Q: The site on this phage protein, from Staphylococcaceae, is mostly strands and loops, with greasy side chains lying among charged and polar ones. How can a helical minibinder cover the first kind while satisfying the second?

Target: MNFSTVIRDELMQSELIQNLVGGRMRPYVEPNDTSGAFIIMTPIEPEALTKGASDTYLAEQQHFQMDVQSGNYNELKTVFKEVRRIMINELNMYPQAGGLDDYFEETKRYLISVRFIGTPQKLNYKKSII

Starting binder: SELEEDLEKMLKVMRKLAKGIADGTLTRKEIERLVRKNFKHEEVALHIIHAGGILIFQAKEAKLTEKELEKIMERFAKKFVKELKEALQ

Computed backbone of the complex, before any changes:
């Protein structure tokens, strides 16, 4: 299962996200519509998995970069707070240090971007590994 | 001073990335490989990968120059170093 689909589906259950972001969320690339708040979610491969680690517990770990942008600062903060709540409470994904927040004069949009790491529940792996 | 040496190395690598992002020659995967080759500490590598990924699409949309990308990356690196100092306390 593509975990970015799981994240998108969970975000779409939020009325706040539906109202402020709508369908302006995509994996890897910005959506075609950037006239309002939008979300990009990008998986990051942990080095242990890319180095051929045989520990199956590491294979269940998810690491995602969650980017939120908006031309309105208060809207951005509101959307990101809801994204963070969903990642933590619904998906068991926790924010990491080194997050980025900035303003891009060239596009006149604010950014908050945070990496989340967690081991979300996967019934198939749960039975075969633990 | 060790942290200052780490910051200087980060900025050096970030300037190299800014050139490749500005001329459109680097992909996200190539950024990951280049960064992991140069930095063995996972958190440092992930920060630079994270910043580079953001700037690929910002540079494309706004047609950012190499110098503009360097300035943005420097802001990101300074924020990261501040957070790293706080985490080590």
């Amino acid at each position: 299962m593509n975990f970015s689909t799981v994240i998108r589906d969970e975000l779409m259950q939020s009325e706040l996200i539906q109202n402020l972001v709508g369908g302006r969320m995509r994996p890897y690339v910005e959506p075609n519509d950037t006239s309002g708040a939008f979300i990009i979610m990008t998986p990051i491969e942990p080095e242990a998995l890319t180095k051929g680690a045989s520990d199956t517990y590491l294979a269940e770990q998810q690491h995602f970069q969650m980017d939120v942008q908006s031309g309105n600062y208060n809207e951005l903060k509101t959307v990101f707070k809801e994204v963070r709540r969903i990642m933590i409470n619904e998906l068991n994904m926790y924010p990491q240090a080194g997050g980025l927040d900035d303003y891009f004069e060239e596009t006149k949009r604010y950014l908050i971007s945070v990496r989340f790491i967690g081991t979300p529940q996967k019934l198939n792996y749960k039975k075969s590994i633990i | 001073s060790e942290l200052e040496e780490d910051l200087e190395k980060m900025l050096k690598v970030m300037r190299k990335l800014a050139k490749g992002i500005a001329d459109g020659t680097l992909t996200r995967k190539e950024i990951e490989r280049l960064v992991r080759k140069n930095f063995k500490h996972e958190e440092v590598a992930l920060h630079i990968i994270h910043a580079g990924g953001i700037l690929i699409f910002q540079a494309k949309e706004a047609k950012l120059t190499e110098k503009e990308l360097e300035k943005i990356m420097e802001r990101f690196a300074k924020k990261f170093v501040k957070e790293l100092k706080e985490a080590l306390q």

A: Substitutions probe that, each step judged against the parent, the best design so far. All structures and binding effects here are computed, not measured in a laboratory.

Q: What does F57H do in the binder's third helix, where F57 rests against the target's E30 and I40?

A: It is predicted to be tolerated, with no real change, so the parent stays. H57 lies against target Y28, V29 and E30 and hydrogen-bonds to the Y28 backbone, perhaps offsetting the lost I40 contact.

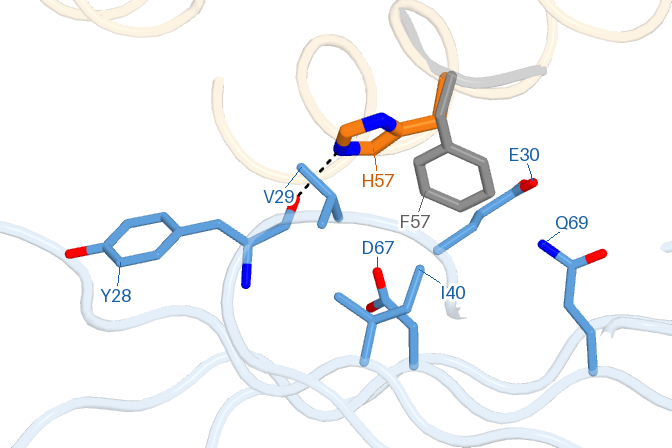
F57H near target Y28, E30 and I40, with the old side chain gray, the new one orange and target residues blue. The close-ups each come from a single predicted structure, whose polar contacts are dashed; the text counts only contacts that most of the models share.

Q: And H50K with E68N? Binder H50 touches target Q65, L100 and S113 through R115, hydrogen-bonding to S113. Binder E68, in helix 4, sits near the like-charged target E106.

A: The pair is a predicted loss, and no reliable pose emerges. Lysine may dislike the neighboring target R115, but either substitution could be responsible.

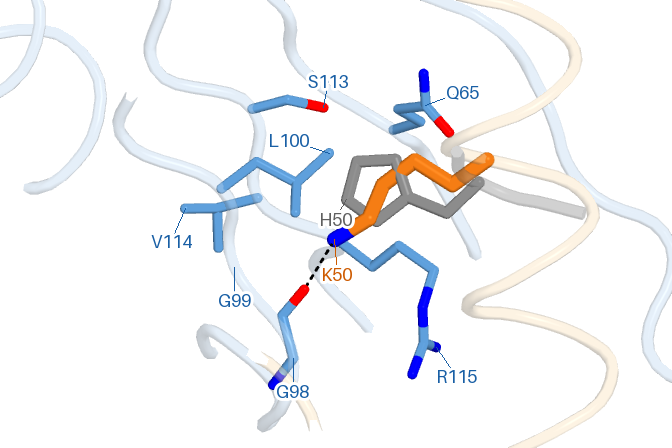
H50K among target Q65, L100, S113 and R115.

Q: What about A51F with K79Y? Binder A51 grazes target L100, and K79, in helix 4, hydrogen-bonds to the target's D101 backbone.

A: This variant is less likely to bind, by the model, and its placement is uncertain. Crowding at 51 or losing a positive charge beside an acidic patch could explain it.

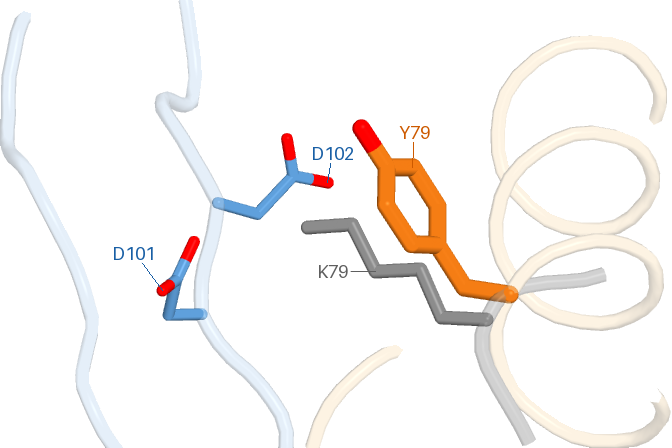
K79Y by target D101 and D102, overlaid on the parent's pose.

Q: Binder R28, in helix 2, leans on target T42, and L64, in a loop, on target E106. How do R28N and L64E fare?

A: Together they are predicted to weaken binding greatly, leaving no dependable pose. E64 might repel E106 and N28 might lack reach, but the effects cannot be separated.

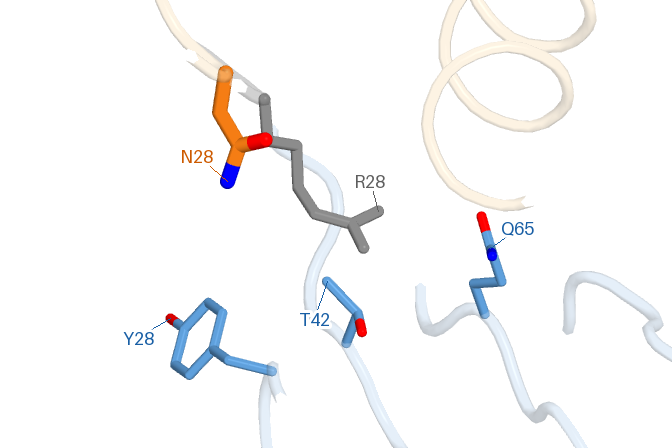
R28N near target T42 and Q65, overlaid on the parent's pose.

Q: Binder H47, in helix 3, only brushes target G98 and L100. What comes of H47F?

A: A predicted gain, and this becomes the parent. F47 itself only skims L100, so contacts explain little, though a nonpolar ring plausibly suits a leucine neighbor.

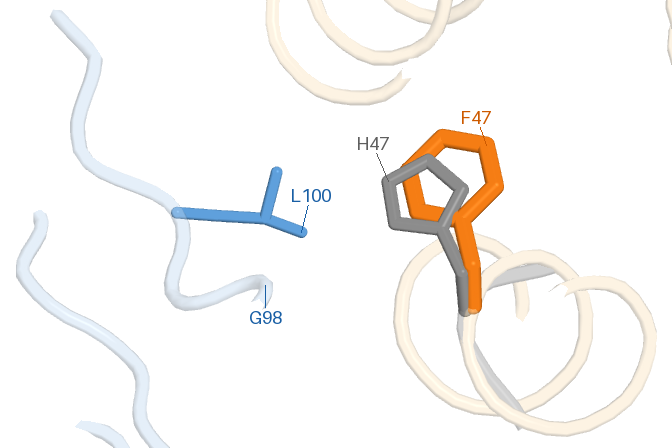
H47F beside target G98 and L100.

Q: How about I72R, where the helix 4 isoleucine sits against target F104?

A: It is predicted to be damaging. R72 still touches F104 and forms a salt bridge with target E106, but binder I54 loses target S113. The bridge may not repay replacing a compact hydrophobic side chain.

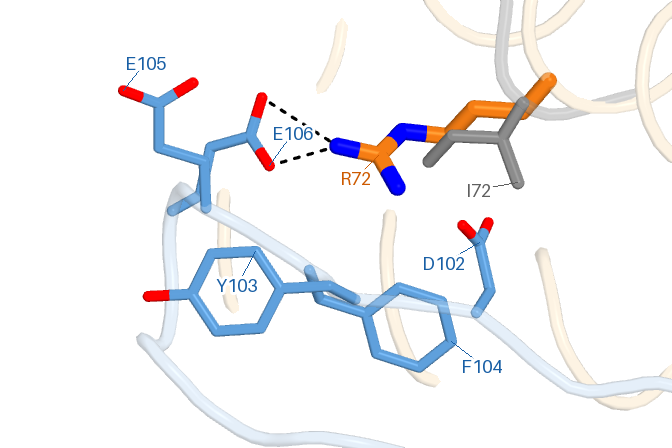
I72R near target F104 and E106.

Q: Binder R75, also in helix 4, forms a salt bridge with target D102. What happens with R75F?

A: The model gives a large predicted loss and no trustworthy pose. Phenylalanine cannot pair with a carboxylate, which is the likely cause.

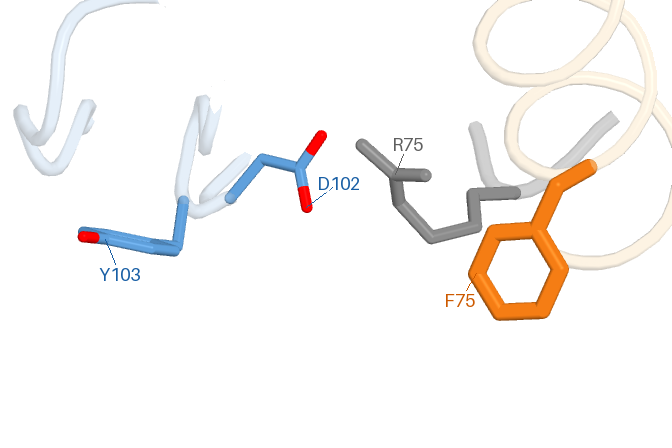
R75F by target D102 and Y103, overlaid on the parent's pose.

Q: What of A51W, at the alanine that grazes target L100?

A: It is predicted to weaken binding. W51 reaches target L100, F104 and L111, but binder I54 comes away from L100 and S113, and binder F57 from I40. The bulky ring seems to displace its neighbors, consistent with the earlier variant containing F51.

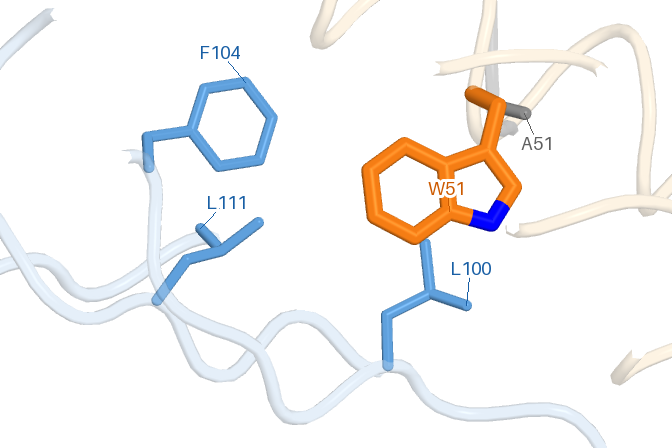
A51W against target L100, F104 and L111.

Q: And R75M, at the arginine paired with target D102?

A: The design is far less likely to bind, by the model, and has no settled pose. Methionine is long and flexible but uncharged, suggesting that shape is not enough.

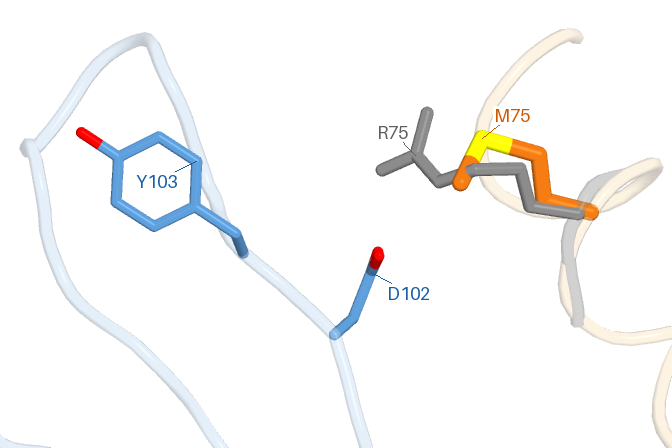
R75M by target D102 and Y103, overlaid on the parent's pose.

Q: Binder E42, in helix 3, touches the like-charged target E47. What does E42N do?

A: Predicted binding is essentially unchanged, and the parent stays. N42 hardly reaches E47, while binder K79 loses its bonds to target D101. Any relief from repulsion may be small or offset.

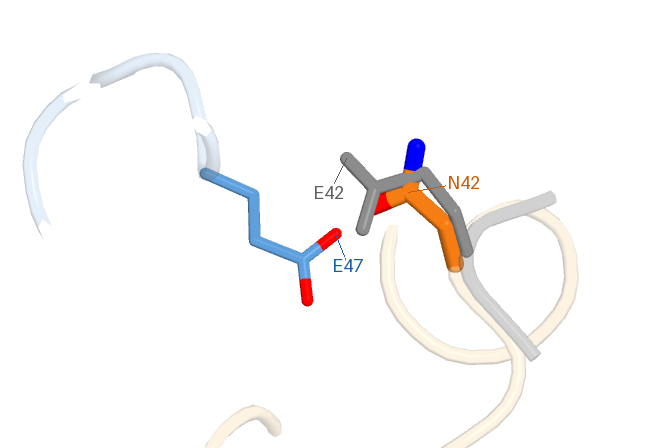
E42N beside target E47.

Q: What about R75Q, again opposite target D102?

A: It is predicted to be severely damaging, with no credible pose. Glutamine can hydrogen-bond, yet fares like the nonpolar replacements, pointing to the positive charge as what matters.

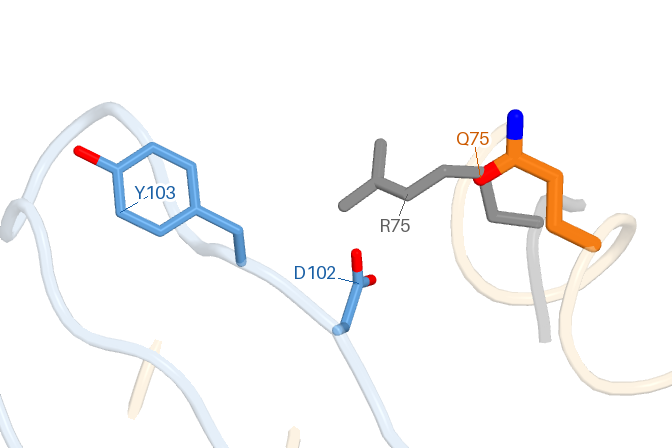
R75Q near target D102 and Y103.

Q: How do R28T and K79F fare? Binder R28 touches target T42, while K79 has both a backbone hydrogen bond and a salt bridge with target D101.

A: They bring a large predicted loss, and the pose is unresolved. Both remove long cationic side chains from a largely acidic site, but neither is tested alone.

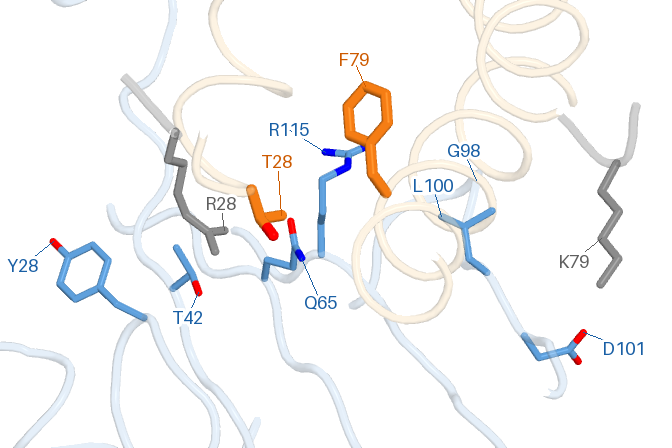
R28T and K79F near target T42 and D101, overlaid on the parent's pose.

Q: And H50L, at the histidine that hydrogen-bonds to target S113 amid Q65, L100, V114 and R115?

A: It is predicted to strengthen binding and is carried forward. L50 fits against Q65, L100, S113 and R115, and its backbone hydrogen-bonds to Q65. Binder F47 now meets L100 fully, and K79 shifts its salt bridge from target D101 to D102. Nonpolar packing here seems worth more than the S113 bond.

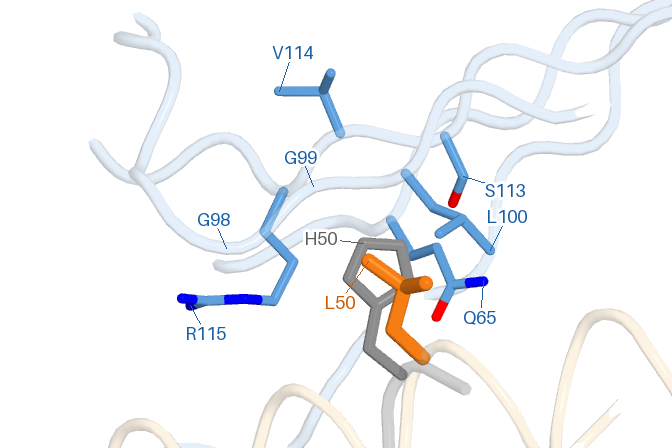
H50L among target Q65, L100, S113 and R115.

Q: One turn away, binder L46 lies against target H63 and R115. What follows from L46A?

A: Binding is predicted to weaken sharply, and the binder cannot be placed reliably. Alanine is probably too short to cover those side chains.

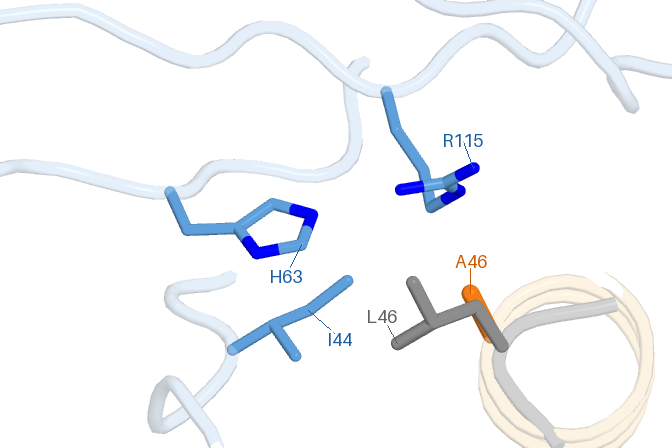
L46A near target H63 and R115, overlaid on the parent's pose.

Q: What about I54V, where the helix 3 isoleucine contacts target F104, L111 and S113?

A: It is much less likely to bind, by the model, with no convincing pose. Valine is only one carbon smaller, so this hydrophobic patch appears to demand a close fit.

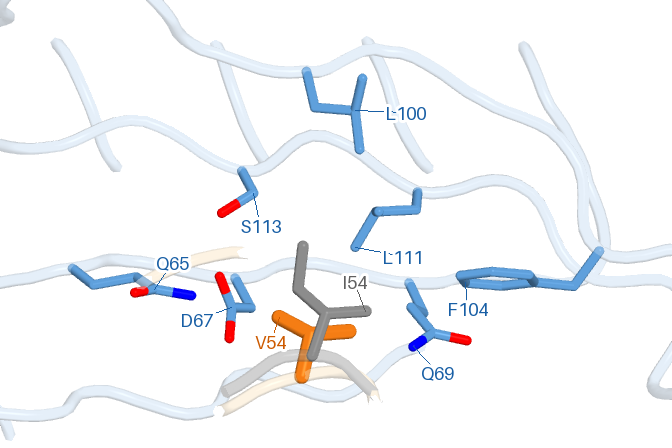
I54V by target F104, L111 and S113, overlaid on the parent's pose.

Q: And L64F, at the loop leucine resting on target E106?

A: The result is a large predicted loss with no firm pose. Contacts offer no explanation, though this and the variant containing E64 suggest the loop prefers leucine's size and character.

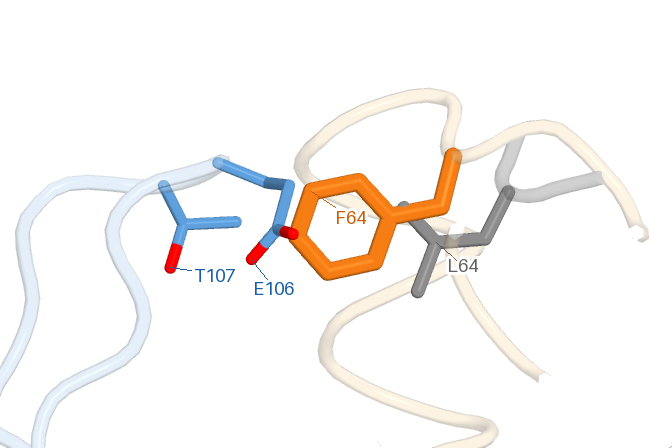
L64F near target E106 and T107, overlaid on the parent's pose.

Q: What does F57H do with E68K? In this parent, binder F57 touches target E30, F38 and I40, and E68 has no consistent target contact.

A: The pair is predicted to be advantageous and is kept. H57 hydrogen-bonds to the target's Y28 backbone and touches V29, E30 and I40, while K68 forms a salt bridge with target E106. The charge reversal is a plausible contributor, since F57H alone made little difference, but that was on another parent, so the credit stays with the pair.

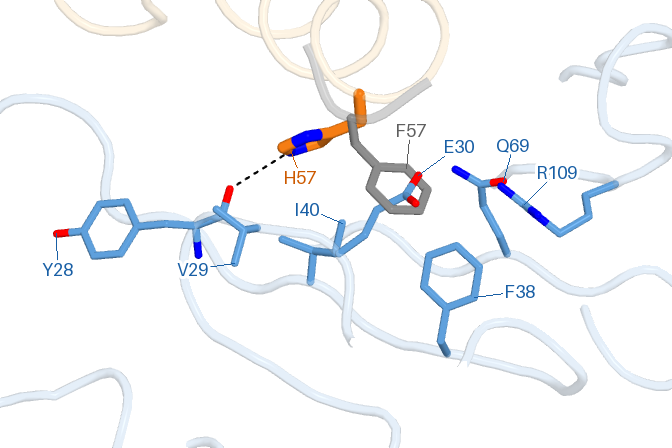
F57H near target Y28, V29, E30 and I40.

Q: Which design is best overall?

A: That one, carrying H47F, H50L, F57H and E68K. It is far more likely to bind than the start, by the model, and its interface is confidently predicted.

Final binder: SELEEDLEKMLKVMRKLAKGIADGTLTRKEIERLVRKNFKHEEVALFIILAGGILIHQAKEAKLTEKKLEKIMERFAKKFVKELKEALQ

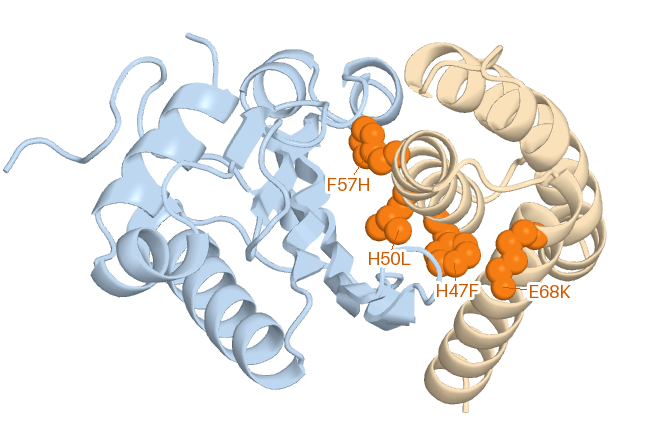
The final complex, with the target pale blue, the binder pale orange and side chains that differ from the start as orange spheres.

Q: So what does this target want from a binder?

A: The predictions favor well-fitted hydrophobic side chains along helix 3: L46 on target H63 and R115, F47 and L50 by L100, and I54 on F104 and L111. From helix 4, I72 and F76 add nonpolar cover for F104, and position 57 accepts either histidine or phenylalanine.

Around that core they favor positive charges facing the target's acids, above all R75 opposite D102. K79 near D101 and D102, K68 at E106 and R28 by T42 fit as well, though none is tested alone.

They disfavor neutralizing 75, shrinking 46 or 54, putting a large ring at 51 or arginine at 72, and replacing L64. A new contact seems to help only when it spares the packing already there.